# Shaping a minibinder against a KaiB family protein

The surface covered by this binder combined exposed hydrophobic loops with neighboring strands and a few charged helical residues. It belonged to a circadian clock KaiB family protein from Chromatiaceae, possibly a single domain of the full protein. All structures and effects described here were computed, with none measured experimentally.

Target sequence: MERIHSESSVVQELVIQLYIAGDSEQNQAVCQRVSEFIEAALRAPYRLDIIDVLDQPDLADLAHVLVTPTLVVRTADSERRLVGDLSDAVRFQFVLSTVGMGEE

Starting minibinder, 78 residues: NKYLKELKEKGLTKEEKKKIIKEIVKKYKYDLMEKYGGFGPKSPEDFVKFFNNQLKTMDDDQLEFFSRQLIKFLEEQQ

Modelled complex:
Amino acid sequence: MERIHSESSVVQELVIQLYIAGDSEQNQAVCQRVSEFIEAALRAPYRLDIIDVLDQPDLADLAHVLVTPTLVVRTADSERRLVGDLSDAVRFQFVLSTVGMGEE
Amino acid sequence: NKYLKELKEKGLTKEEKKKIIKEIVKKYKYDLMEKYGGFGPKSPEDFVKFFNNQLKTMDDDQLEFFSRQLIKFLEEQQ
Repeated sequence: MERIHSESSVVQELVIQLYIAGDSEQNQAVCQRVSEFIEAALRAPYRLDIIDVLDQPDLADLAHVLVTPTLVVRTADSERRLVGDLSDAVRFQFVLSTVGMGEE
Repeated sequence: NKYLKELKEKGLTKEEKKKIIKEIVKKYKYDLMEKYGGFGPKSPEDFVKFFNNQLKTMDDDQLEFFSRQLIKFLEEQQ
């Protein structure tokens, strides 16, 4: 006799972290572009955290960030990274749409 | 590791540190891209090009952070 034990995943919020180095106009533009790409690609709840590695280097260590900008997209059990050129909307959408579908 | 010694050397100018970093990134481009590249650069050469472009405009704080992360990477290669 098999009993189905469902795990409740009632609310799963996509966590997106953008790692930058410093408060420059370039980095402000990166932040704005990332926000626009997320709003265009997602119809579900998400949280966007902006981490300045110069202010919080220990967070960058824990996240294994070397290069900025680095975008880390997480679900409860998977992770994707987009590093370097964050201006390519197609690659950005691919990363957002595939998180959780394969290799972490 | 000669790069660890060079990068940890006190009294390096900003330009000396950048030169050492360029050599490290060129030598370890495959390992760096595997560990840090994600879905970004399409090749180790693109990774190197990206790094070198960033180095041109790094200030002292950015360079210190980047050097620290490279030191950690090199220690892991031992």

A script chose the changes, applying each set to the current lead, which at first was the starting sequence. Below, target residues are always labelled as such, and all others belong to the binder.

## 1. P41W/K42R/F65L

With P41W/K42R/F65L, predicted binding suffered. In the binder's loop, W41 leaned on target V83, which proline had only grazed, but R42 lost the lysine's contact with target R91. On helix 4, L65 kept target V53 and P57 while giving up target L54 and A60. The three effects could not be separated here.

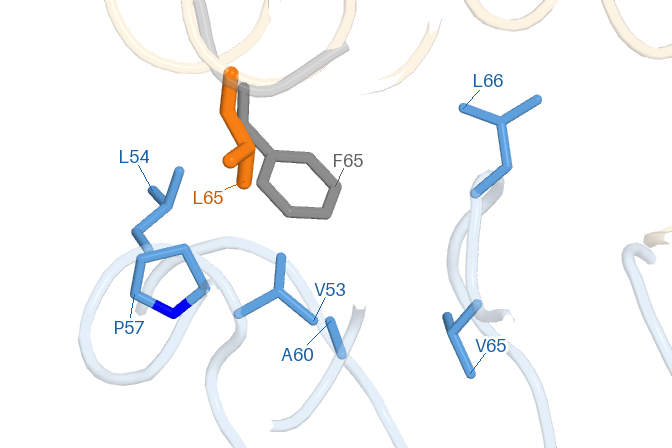
F65L beside target V53, L54, P57, A60, V65 and L66, with the old side chain in gray, the new one in orange and target residues in blue. Only one of the repeated predictions is pictured each time, with dashes for its possible hydrogen bonds; a bond that most other predictions lack is treated as absent in the text.

## 2. F51G/D61N/Q62R

The model estimated that F51G/D61N/Q62R left binding about the same, so the current lead stayed. F51, on helix 3, had only brushed target V67, leaving little to lose. On helix 4, N61 lay against target L54 as the aspartate had, and R62 exchanged a hydrogen bond to the backbone of target A21 for simple contact. R68 gained a salt bridge with target D58.

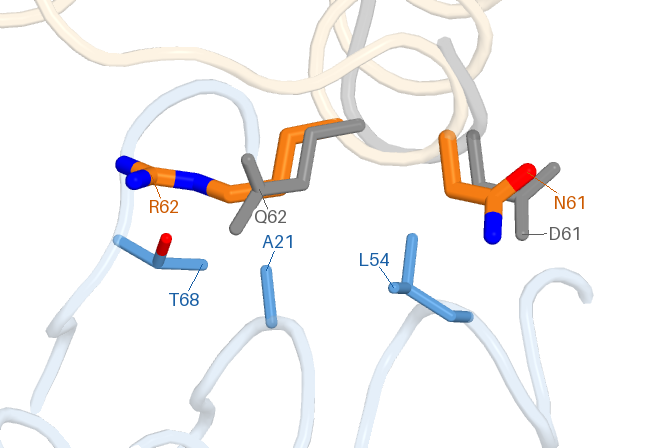
Q62R and D61N with target A21, L54 and T68.

## 3. G38V

The predicted effect of G38V on binding was unfavorable. This loop glycine had skimmed target R81 and V83, and valine rested against target V83. Since contacts were gained elsewhere too, they did not explain the result. Possibly the loop needed backbone angles that glycine adopts more easily than a branched residue.

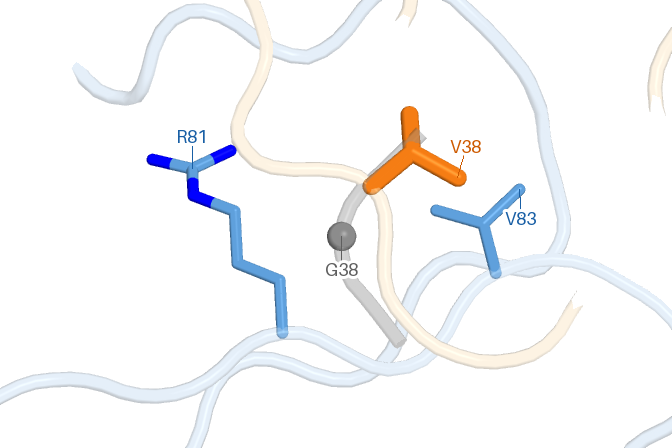
G38V with target R81 and V83.

## 4. F65L

Owing to F65L alone, the modelled complex weakened. The phenylalanine had spanned a hydrophobic patch formed by target V53, L54, P57 and A60, whereas leucine reached only target V53 and P57. A smaller side chain apparently covered too little of it, which could also account for design 1.

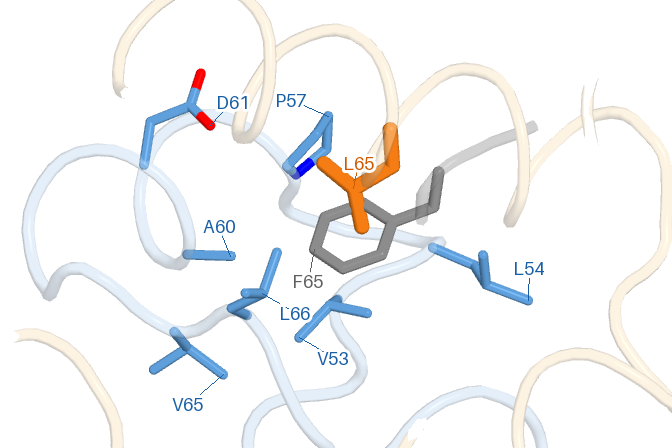
F65L with target V53, L54, P57, A60, D61, V65 and L66.

## 5. K42R/Q54K/Q62I/F65L

Under K42R/Q54K/Q62I/F65L, predicted binding suffered badly. L65 again covered less of its patch, and R42 placed a positive charge close to target R91. I62 traded a hydrogen bond for contact with target A21 and L54, while K54, on helix 3, bonded to the backbone of target T68. Charge repulsion may have compounded the cost of F65L.

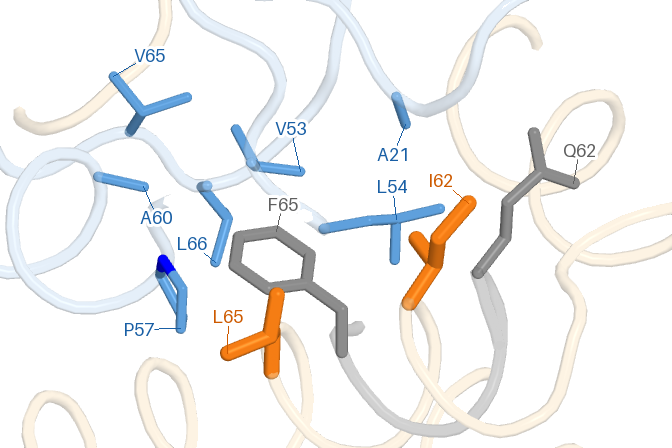
F65L and Q62I with target A21, V53, L54, P57, A60, V65 and L66.

## 6. F39P

The model estimated that F39P diminished binding. In the loop, F39 had nestled against target R80, F94 and V95 and formed a backbone-to-backbone hydrogen bond with target R81. Proline, lacking both the aromatic ring and a backbone NH, lost these, though it touched target R81 and kept a backbone bond to target R91. K42 also slipped off target R91.

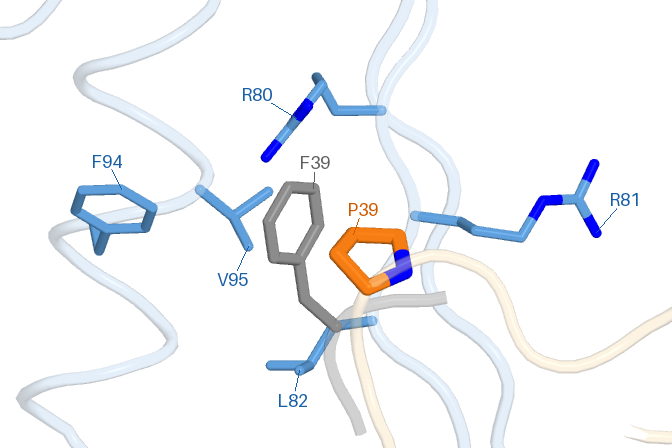
F39P with target R80, R81, L82, F94 and V95.

## 7. F39P/F50L/F51L

The predicted effect of F39P/F50L/F51L was favorable, and this became the current lead. P39 now only grazed target E79, and the loop let go of target R91. On helix 3, L50 met target V83 instead of target V67 and G84, while L51 settled against target L66 and V67. Q54 reached target G84, M58 target V67, and F65 target V65.

Since F39P alone had hurt, the leucines probably supplied the gain, perhaps by seating helix 3 better on the hydrophobic loop. Neither was tested alone.

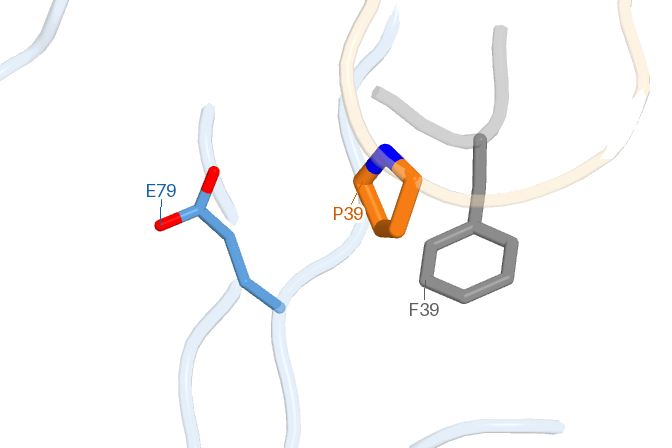
F39P with target E79, the old binder overlaid on the new pose.

## 8. Y36L/L50I/Q62L/K72Y

Owing to Y36L/L50I/Q62L/K72Y, the modelled complex weakened greatly. The binder could not be placed reliably, so its new contacts were unknown. The changes removed Y36 of helix 2, which had covered target H64, V65 and L66, and K72 of helix 4, which had formed a salt bridge with target D61. Either loss may have mattered.

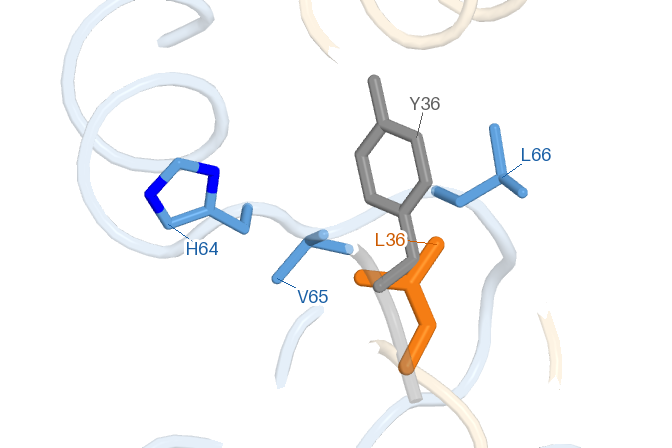
Y36L with target H64, V65 and L66.

## 9. F47M/L50F/F65N

With F47M/L50F/F65N, predicted binding fell sharply. In the current lead, F65 lay among target V53, A60, V65, L66 and T68; the small, polar asparagine touched only target L54. M47 made no lasting contact, F50 returned to target V67 and G84, and the binder moved on the surface. Losing the ring at 65 was a likely contributor.

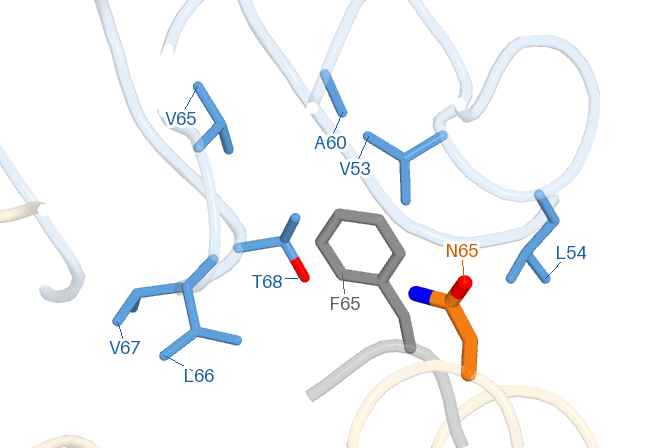
F65N with target V53, L54, A60, V65, L66, V67 and T68.

## 10. D59L/D61K/F65L

The model estimated that D59L/D61K/F65L reduced binding. Loop position 59 stayed clear of the target, and K61 added a hydrogen bond to the backbone of target L54. L65 was once more limited to target V53 and P57, and the new bond apparently did not make up for that.

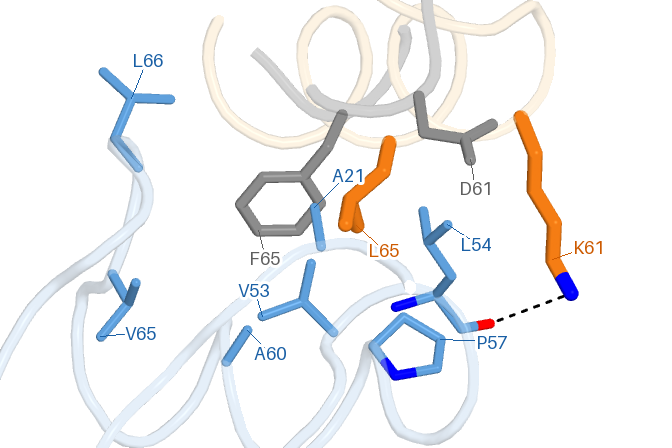
F65L and D61K with target A21, V53, L54, P57, A60, V65 and L66.

## 11. Y36L/F47M/D61F/F66W

The predicted effect of Y36L/F47M/D61F/F66W was strongly unfavorable. L36 touched target L66 and V83 but left target H64 and V65. F61 and W66 found no new partners despite their bulk, and M47 had no stable contact. L51 and L70 both lost target L66, suggesting that the hydrophobic cluster around it had loosened.

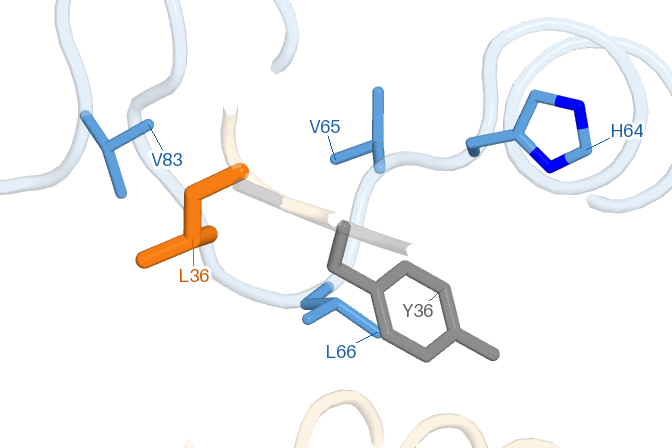
Y36L with target H64, V65, L66 and V83.

## 12. Y36E

After Y36E, the modelled complex held about as well as before, and the current lead was kept. E36 gave up the tyrosine's contacts but touched target V83 and bonded through its backbone to target R81. Meanwhile L32 came to rest on target L66. These replacements seemed to compensate, so an aromatic ring was not essential here.

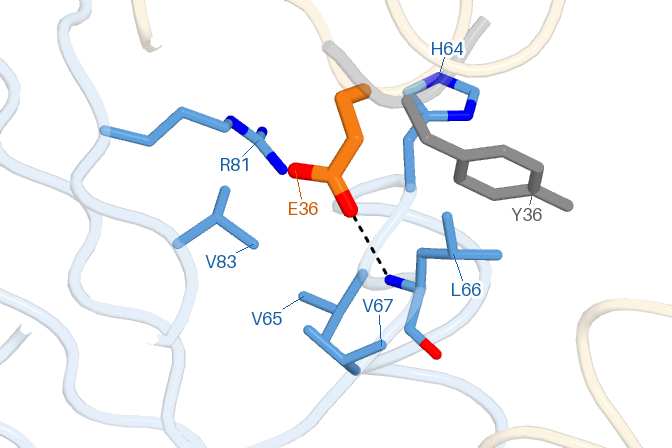
Y36E with target H64, V65, L66, V67, R81 and V83.

## 13. G38A/L50A/L51M/Q69I

With G38A/L50A/L51M/Q69I, predicted binding declined. On helix 4, Q69 had hydrogen bonded to target D61 and the backbone of target V65, which an isoleucine side chain cannot do. A50 lost target V83, M51 lost target V67, and A38 touched target R81 and V83. The binder also sat differently, and no single change could be blamed.

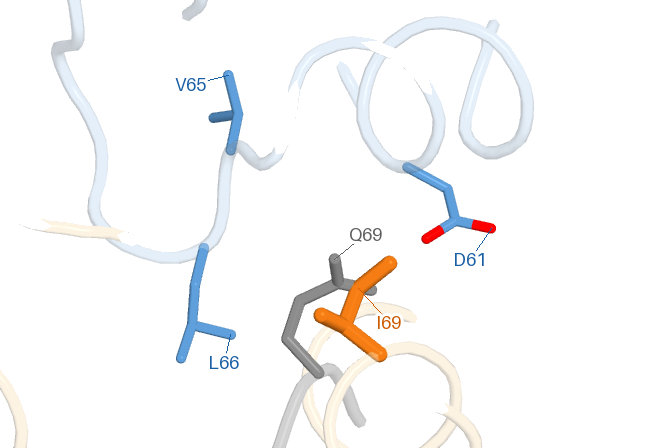
Q69I with target D61, V65 and L66.

## 14. Y36L/L50V/F66A

The model estimated that Y36L/L50V/F66A greatly diminished binding. V50 kept target V83, but L36 retained only target L66. On helix 4, F66 had covered target L66 and V67, while alanine scarcely reached target L66. Shrinking side chains around the same hydrophobic loop probably left it poorly buried.

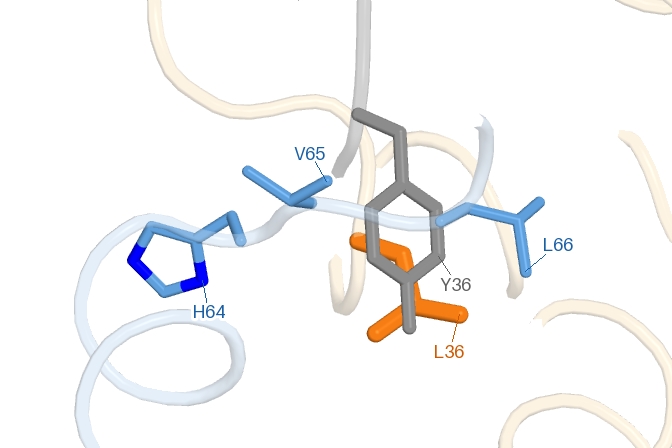
Y36L with target H64, V65 and L66.

## 15. F65I

The predicted effect of F65I was strongly unfavorable. Isoleucine touched only target L54, and the contacts of L51 with target L66, Q54 with target G84 and M58 with target V67 disappeared. Hydrophobicity alone was evidently insufficient: the flat ring seemed to help position the rest of the binder.

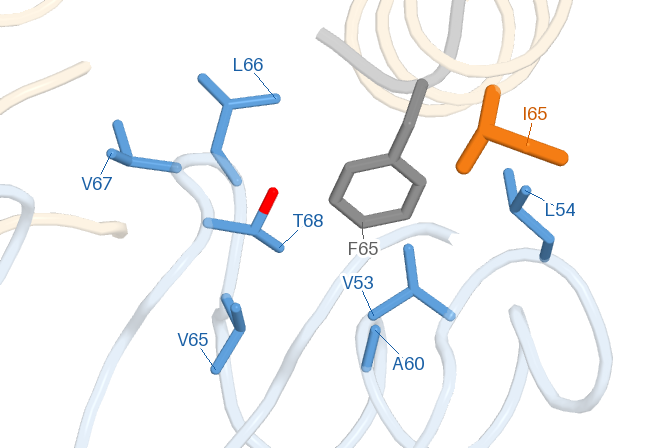
F65I with target V53, L54, A60, V65, L66, V67 and T68.

## 16. Y36N/Q62F/F65W/Q69N

Owing to Y36N/Q62F/F65W/Q69N, the modelled complex weakened markedly. W65 covered target V53, P57, A60 and V65 and bonded to the backbone of target P57. F62 met target A21, V53 and L54, and N36 bonded to the backbone of target L66. The shorter N69, however, lost the glutamine's hydrogen bonds. That loss or crowding by the new rings may have outweighed the gains.

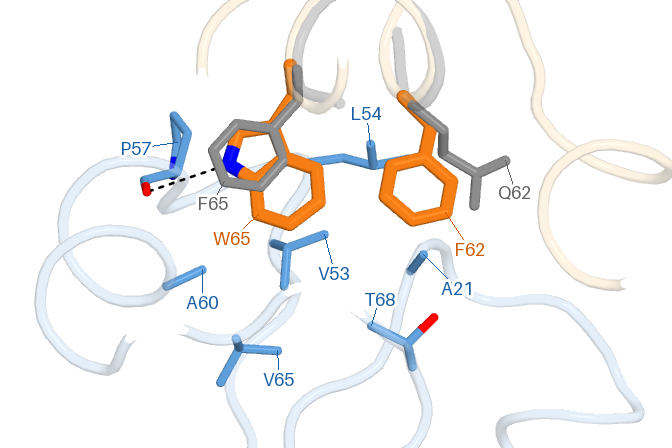
F65W and Q62F with target A21, V53, L54, P57, A60, V65 and T68, the old binder overlaid on the new pose.

## 17. N1S/P39E/D61N/F66M

With N1S/P39E/D61N/F66M, predicted binding improved, making this the current lead. Replacing proline restored a backbone NH, and E39 paired with the backbone of target R81 and V83 while touching target L82 and V95. S1 stayed away from the target, N61 kept target L54, and M66 kept target L66 but not V67. Pairing along the strand was a plausible source of the gain, though P39E was not isolated.

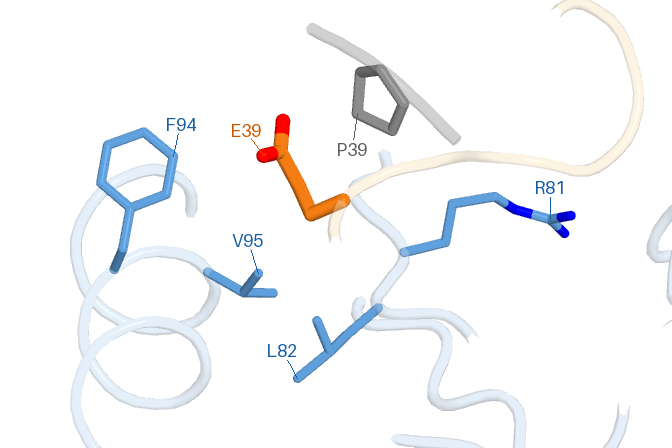
P39E with target R81, L82, F94 and V95, the old binder overlaid on the new pose.

## 18. G40E

The model estimated that G40E boosted binding, and it was carried forward. The loop glycine had reached target R91 only through its backbone, whereas glutamate formed a salt bridge with it. E39 lost its strand pairing and moved against target R80, while Q54 regained target G84 and M58 regained target V67. Matching the arginine's charge apparently helped, and the strand pairing proved dispensable.

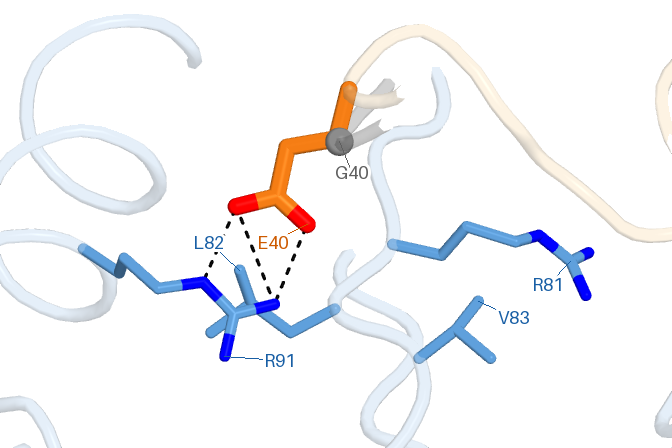
G40E with target R81, L82, V83 and R91, the old binder overlaid on the new pose.

## What the target wanted

Design 18 was the best overall, with a confidently modelled interface and far better predicted binding than the start. It carried N1S/F39E/G40E/F50L/F51L/D61N/F66M.

Final sequence: SKYLKELKEKGLTKEEKKKIIKEIVKKYKYDLMEKYGGEEPKSPEDFVKLLNNQLKTMDDNQLEFMSRQLIKFLEEQQ

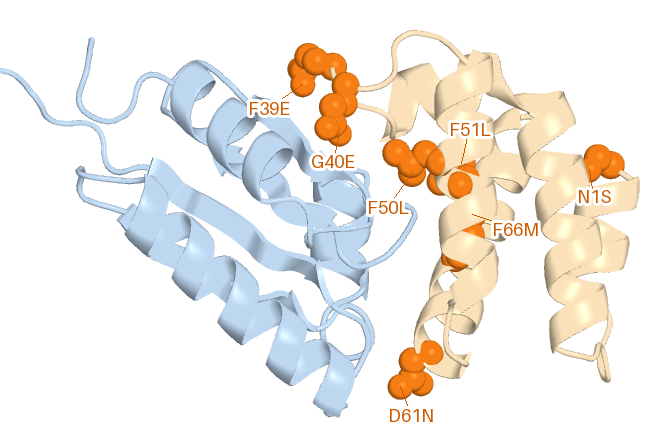
The final complex, with the target in pale blue, the binder in pale orange and side chains that differ from the start as orange spheres.

The predictions favored phenylalanine at binder position 65, set among target V53, A60, V65, L66 and T68. They also favored hydrophobic cover for target L66 and V67 from Y36, L51, M58, M66 and L70, with L50 against target V83. Position 36 had some latitude, since glutamate was tolerated.

Around that core, the preferred designs matched the target's charges. R68 and K72 formed salt bridges with target D61, Q69 hydrogen bonded to it and to the backbone of target V65, and E40 paired with target R91.

The clearest things to avoid, from single changes, were leucine or isoleucine at 65, valine at 38, and proline in place of F39. Leucine at 36, arginine at 42, alanine at 66 and replacements for Q69 appeared only in combinations predicted to bind worse, so the case against each was less certain.